The site on this Rrf2 family protein from Bacillota poses a problem of mixed chemistry: its mostly helical surface sets aromatic rings and leucine among polar and charged side chains. A binder must cover the greasy parts while compensating the polar groups for the water they lose.

Target sequence: MHLKISTDYAVRIVLYLAKKRQLVQSKELSEQLHIPQGYVLKVASILKEAQILEAVTGIDGGFRLVKHPRDIPIYDVIRAMETTMQINRCLEKDRYCSRDAGSFCQVRHFYEKIQSYLDHMLLSTSIQELLEME

Starting design, a 78-residue minibinder: GREREIRRLRREIARVSRKARRARRLDEYWFRRLERAIARGEDASYAFSKFQKYVARLRDYVFELGALERRLHRVKKQ

This is the structural model for those sequences.
Amino acid sequence: MHLKISTDYAVRIVLYLAKKRQLVQSKELSEQLHIPQGYVLKVASILKEAQILEAVTGIDGGFRLVKHPRDIPIYDVIRAMETTMQINRCLEKDRYCSRDAGSFCQVRHFYEKIQSYLDHMLLSTSIQELLEME
Amino acid sequence: GREREIRRLRREIARVSRKARRARRLDEYWFRRLERAIARGEDASYAFSKFQKYVARLRDYVFELGALERRLHRVKKQ
């Protein structure tokens, strides 16, 4: 699975906000995370729509998380940025497996197994836990 | 009115949140049982089936909570 660069930026932004525990301006995010400021704004807009962060306008404005980092599974951040959470198109399209019916769809069953472990890890890991993994 | 819709959405969020917490506990329970079965060289197929069931339920409830929270936010902005 090959996540978009914007997803990596989103995780970095959310981790930084969780660490700072205050409003953070886009310029600081850009400088500290080495992300172009325009891209910071694009990612922040997506995360705002997903209700992961909020924006405060004005001279002293910035971004902050809307929930405690322990209540934000990394799954939510990744899902906000990705069009699918599935590792393989077979899991989304049932053409191959349904046509062959049952046990001959060994590849689909293998990918379903991997997907279940991936979903578990992403759903069970909070932003707070990720911060603490150092 | 608006206030009635807010109360309705809060009740629904509370209901789905309880289901998500239960699904999270069962996901963790069956994940641990799956790990133990694998480590012991035992048949893990039953534990995997239950693990898969509850991780899927948790995923679905987390998605539903997100949708309800976004709707609540929109209603409160009116």

All structures and effects on binding here are computed, not measured, and reflect how a structure prediction model judges the interface.

The binder meets the target with two helices. Each variant carries mutations in the parent, the best binder so far, and replaces it only if it ranks higher.

Q: What happens with V to G at position 55, in the second helix?

A: Binding is predicted to weaken greatly. In the parent, V55 rests against target S116, D119 and H120, but the variant cannot be placed reliably. Glycine probably leaves a hole and may also loosen the helix.

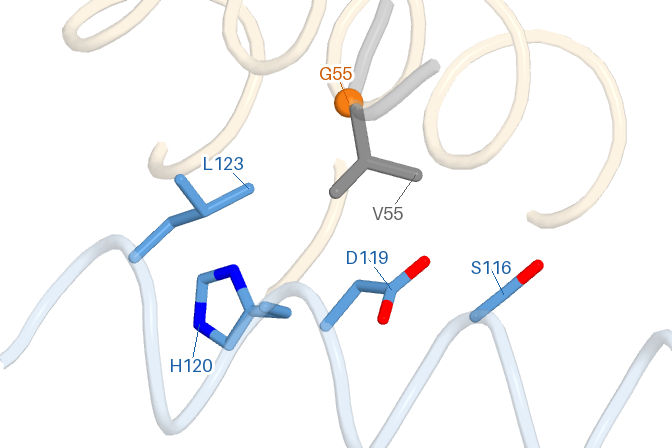
V to G at position 55, with the old side chain gray, the new residue orange, and target S116, D119, H120 and L123 blue. Each close-up shows one of several predicted models, with close polar atoms joined by dashes; the discussion ignores those that don't recur across predictions.

Q: How does K to R at position 77, near the end of the second helix, fare?

A: Predicted binding stays about the same. Neither side chain keeps a lasting contact with the target, which may be why the swap matters little. Binder R70 loses touch with target Q51 at no evident cost.

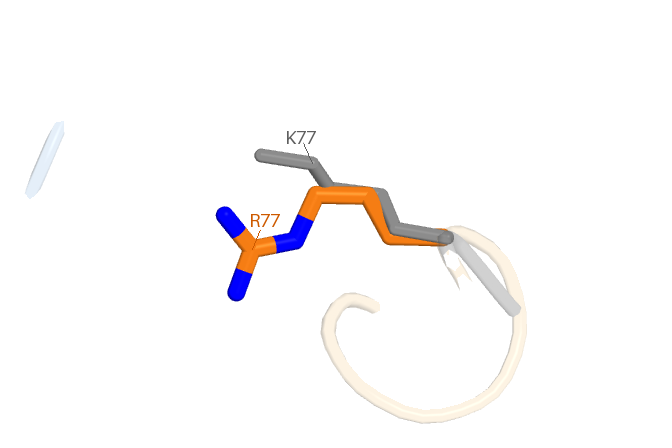
K to R at position 77, with no target residue near enough to draw.

Q: What follows from D to N at position 27, in the first helix, with F to L at position 48, in the second?

A: The pair leaves predicted binding essentially unchanged. N27 keeps the hydrogen bond to target H120 but packs less against it, while L48 stays on target K113 and loses Y117. Binder H73 gains a hydrogen bond to target Q51. Neither mutation is kept.

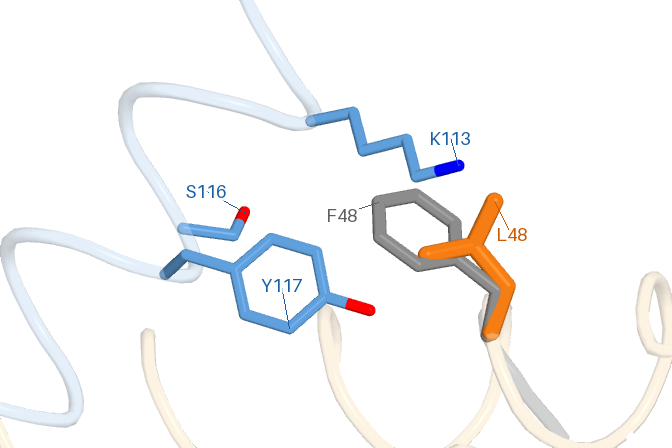
F to L at position 48, beside target K113, S116 and Y117.

Q: What does F to S at position 51, in the second helix, do?

A: It is predicted to weaken binding sharply. The binder's F51 ring lies against target S116, Y117 and H120, and with serine no dependable arrangement emerges. A small hydroxyl side chain presumably cannot cover that largely aromatic patch.

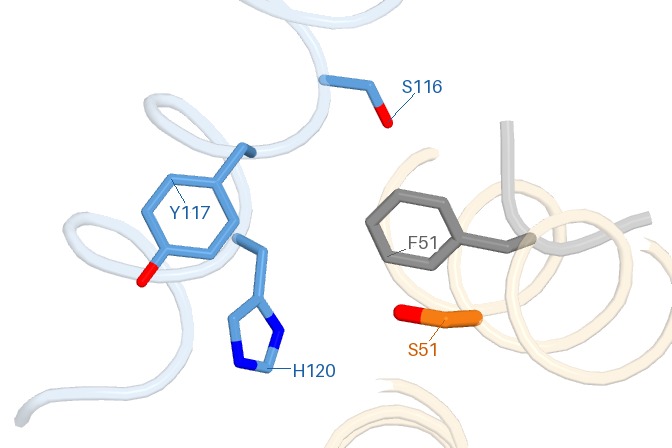
F to S at position 51, facing target S116, Y117 and H120.

Q: What about F to D at position 63, further along that helix?

A: This is predicted to strengthen binding, and the variant becomes the parent. F63 only leans on target R79, whereas D63 forms a salt bridge with it and both touches and hydrogen-bonds to target Y75. A carboxylate seems the better partner for a positive charge beside a hydroxyl. Elsewhere, binder V62 reaches target Y75, and target Q51 gains a hydrogen bond from binder H73 while losing binder R70.

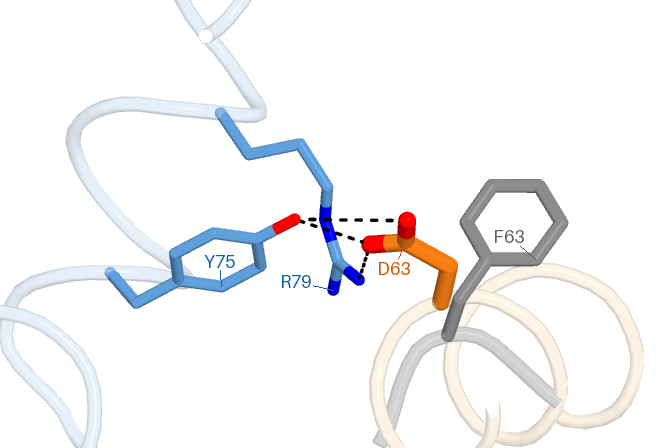
F to D at position 63, with target Y75 and R79.

Q: What comes of F to L at position 51 together with Q to V at position 52?

A: Predicted binding weakens greatly. The mutations remove the ring against target S116, Y117 and H120 and the amide that hydrogen-bonds to S116, and the binder's placement becomes uncertain. Either loss could be responsible.

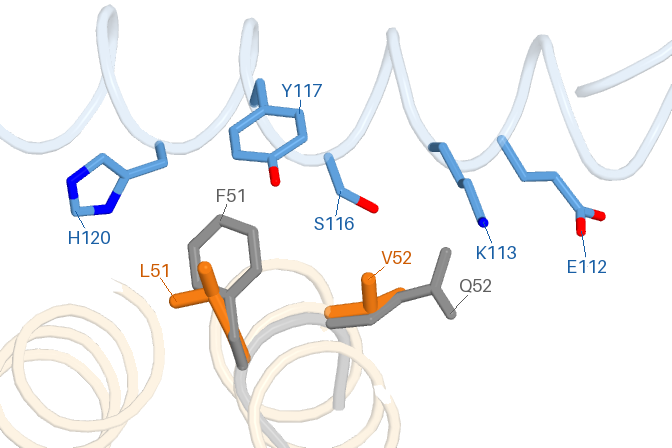
F to L at position 51 and Q to V at position 52, overlaid on the parent's pose near target S116, Y117 and H120.

Q: How does F to W at position 48 compare with the parent?

A: No real change in binding is predicted, so F48 stays. Both rings lie against target K113 and Y117, suggesting room for a larger aromatic group but no reward for it.

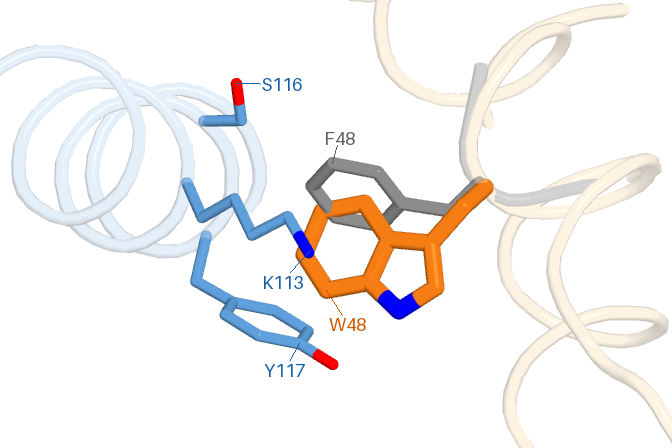
F to W at position 48, near target K113, S116 and Y117.

Q: What is the effect of F to I at position 31, in the first helix?

A: Binding is predicted to strengthen, and I31 joins D63 in the parent. F31 touches target Y117 and H120, while I31 touches only H120. The smaller side chain may fit more easily, but the contacts do not explain the gain.

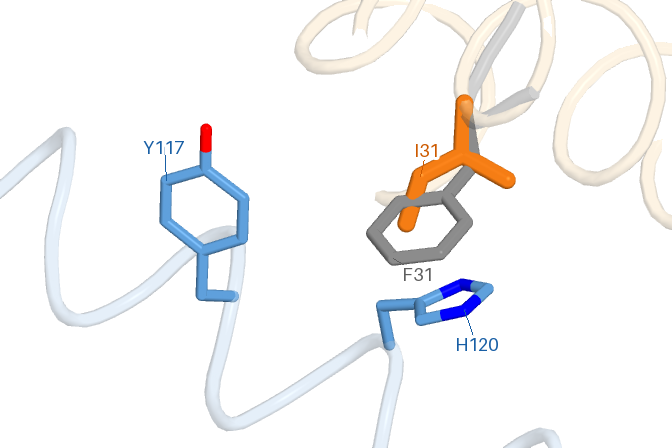
F to I at position 31, with target Y117 and H120.

Q: What happens with Q to W at position 52?

A: A large weakening of binding is predicted. Binder Q52 hydrogen-bonds to target S116, whereas the tryptophan variant finds no convincing position. The bulky indole probably cannot reproduce that bond and may crowd the target helix.

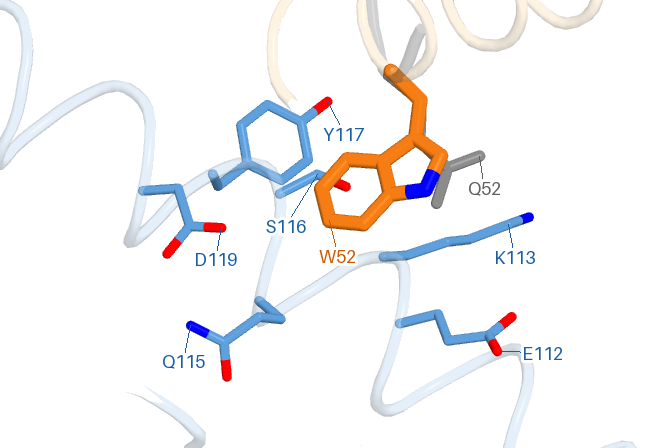
Q to W at position 52, overlaid on the parent's pose near target E112, K113 and S116.

Q: And Q to L at position 52 with E to S at position 69, both in the second helix?

A: Together they are predicted to weaken binding severely. The groups that hydrogen-bond to target S116 and form a salt bridge with target K67 are both gone, and the modelled complex is unreliable. This fits a need for glutamine at position 52, though neither mutation is tested alone.

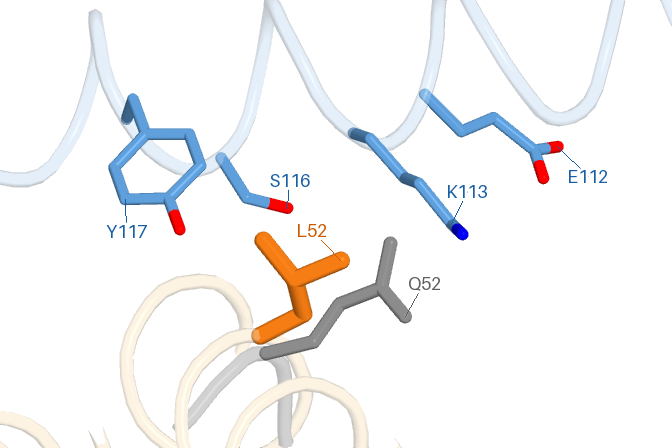
Q to L at position 52, overlaid on the parent's pose beside target E112, K113, S116 and Y117.

Q: What does R to K at position 70, in the second helix, do?

A: Predicted binding holds level, and R70 remains. Arginine touches target E49 and A50 and sits near the like charge of target R79, while lysine touches only E49. Less packing may offset less repulsion.

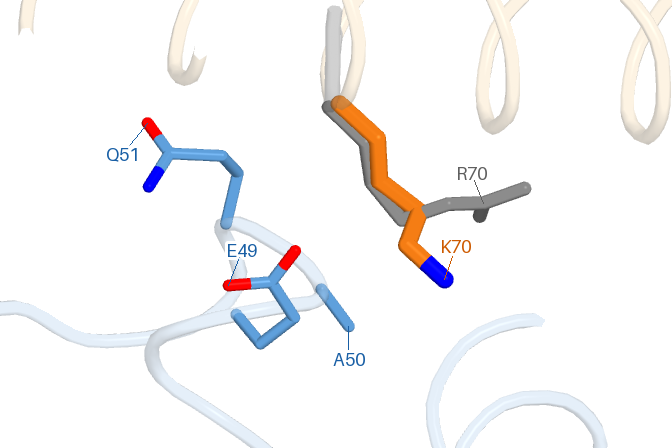
R to K at position 70, with target E49, A50 and Q51.

Q: How does D to Y at position 27 fare?

A: It is predicted to weaken binding greatly. Binder D27 hydrogen-bonds to target H120, and with tyrosine the binder has no trustworthy placement. Since asparagine is tolerated in an earlier pair, bulk is a likelier cause than lost charge.

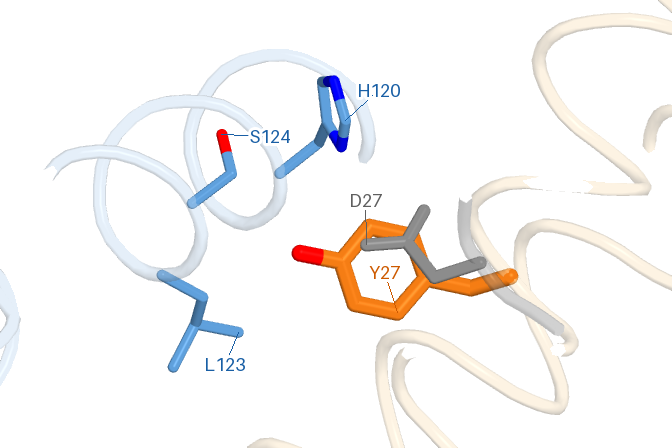
D to Y at position 27, near target H120, L123 and S124.

Q: What about V to L at position 55?

A: Predicted binding is far weaker. L55 meets the same target residues as valine, S116, D119 and H120, and binder R59 gains target L123. However, binder F48 and F51 both lose target Y117. The longer side chain may prop the helices apart, which with the glycine result suggests a narrow size requirement.

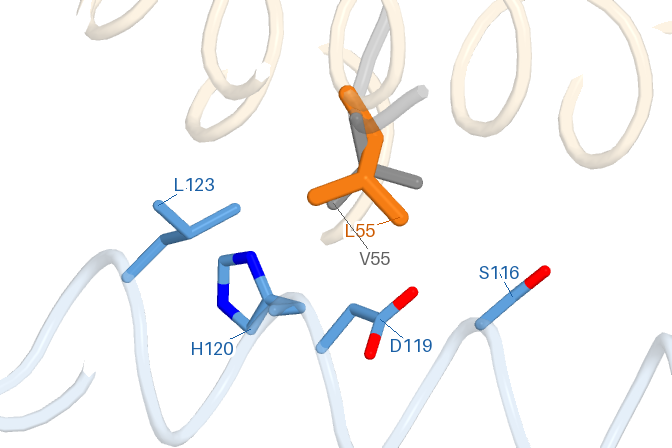
V to L at position 55, among target S116, D119, H120 and L123.

Q: What follows from D to L at position 27 with H to L at position 73, late in the second helix?

A: Binding is predicted to weaken steeply. In the parent, D27 hydrogen-bonds to target H120 and H73 to target Q51. Leucine side chains can make neither bond, which may explain why the variant has no settled fit, but the two effects cannot be separated.

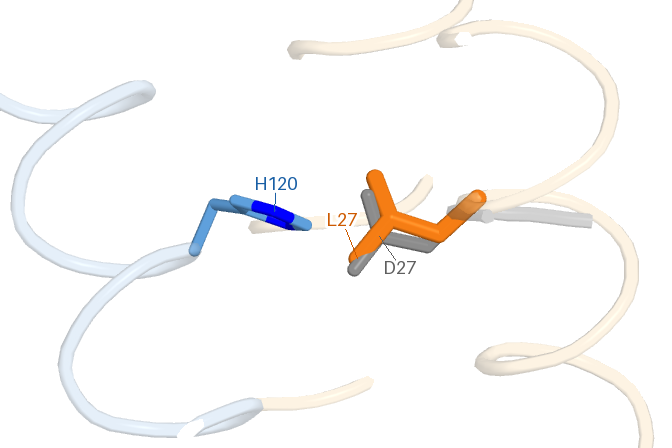
D to L at position 27, overlaid on the parent's pose beside target H120.

Q: What comes of R to H at position 24, in the first helix, with R to K at position 70?

A: The pair is predicted to weaken binding greatly. Binder R24 hydrogen-bonds to the backbone of target L123, and R70 touches target E49 and A50, while the variant's contacts are too uncertain to read. K70 alone makes little difference, which points to position 24, where histidine may be too short to reach.

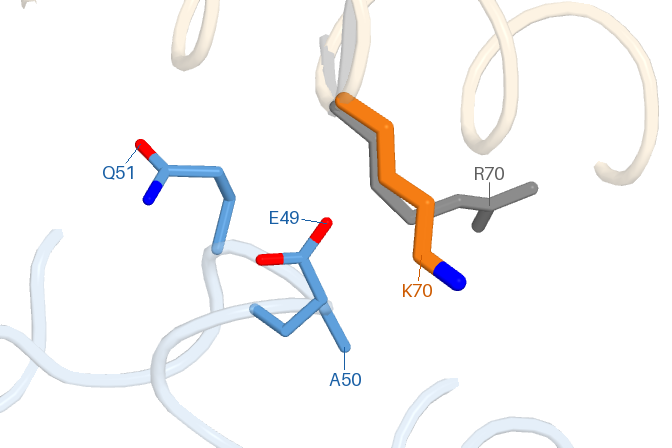
R to K at position 70, overlaid on the parent's pose near target E49, A50 and Q51.

Q: What is the effect of I to F at position 31 with G to R at position 66, in the second helix?

A: Binding is predicted to strengthen, and both mutations enter the parent. F31 regains target Y117 alongside H120. Where G66 only grazes target R79, R66 lies against target D76 and forms a salt bridge with it, despite the nearby positive target K67. Binder E69 trades its salt bridge with K67 for a backbone hydrogen bond to target Q51, and binder R70 leaves target A50. The new charge pair is a plausible cause, especially as isoleucine earlier outranks phenylalanine, but R66 is not tested alone.

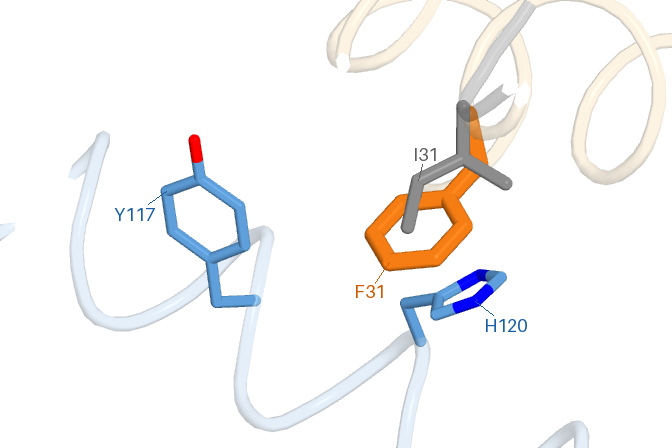
I to F at position 31, with target Y117 and H120.

Q: How does D to Y at position 27 fare in this parent?

A: Much weaker binding is predicted. Like aspartate, Y27 touches and hydrogen-bonds to target H120, and binder Q52 adds packing against target S116. Yet binder F31, V62 and D63 lose packing with target Y117, L123 and Y75, respectively. The large ring seems to keep its local bond at the expense of the wider fit.

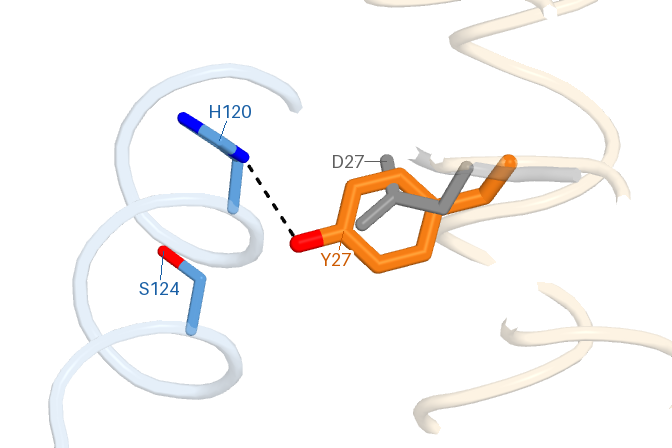
D to Y at position 27, beside target H120 and S124.

Q: What happens with L to H at position 34, in the first helix?

A: This is predicted to weaken binding greatly. L34 rests on target Y117, whereas H34 hydrogen-bonds to target S116 and the binder shifts. Binder E28 replaces D27 as the hydrogen-bond partner of target H120, binder F31 meets target S116, and binder R24 touches target L123 but loses its backbone bond. A polar ring in this greasy spot appears to pull the helix out of register.

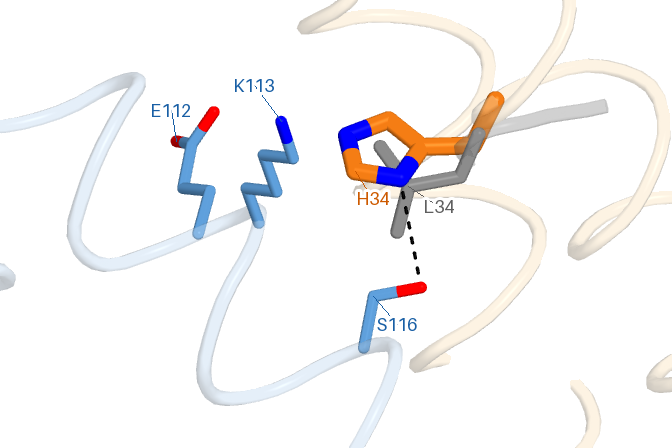
L to H at position 34, with the parent overlaid on the new pose near target E112, K113 and S116.

The best design carries F to D at position 63 and G to R at position 66, with position 31 back to phenylalanine. Its interface is modelled with confidence, and its predicted binding is far stronger than that of the starting design.

Final sequence: GREREIRRLRREIARVSRKARRARRLDEYWFRRLERAIARGEDASYAFSKFQKYVARLRDYVDELRALERRLHRVKKQ

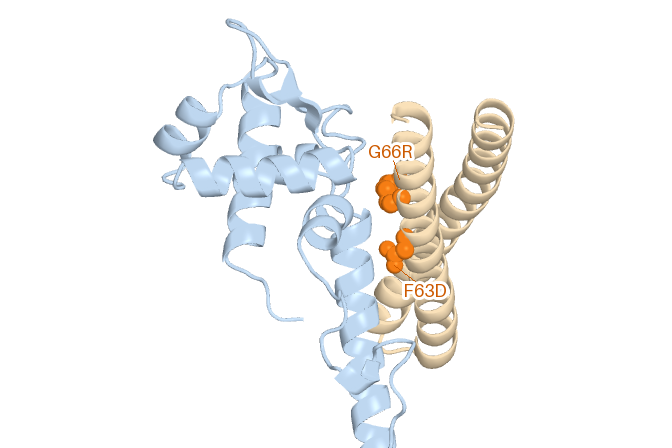
The final complex, with the target pale blue, the binder pale orange, and side chains that differ from the start as orange spheres.

The predictions favor a closely fitted nonpolar core against target S116, Y117 and H120, with phenylalanine at binder position 51, valine at 55 and leucine at 34. Positions 31 and 48 accept other hydrophobic side chains, and isoleucine at 31 ranks higher when tested alone. Around this core, they favor hydrogen bonds from binder R24 to the target L123 backbone, from a small polar residue at 27 to target H120, and from binder Q52 to target S116. Further along, they favor complementary charges: aspartate at 63 for target R79 and Y75, and probably arginine at 66 for target D76. They disfavor shrinking or enlarging binder V55, removing the ring at 51, putting bulky or greasy residues at 27 or 52, and placing histidine at 34 or, apparently, at 24.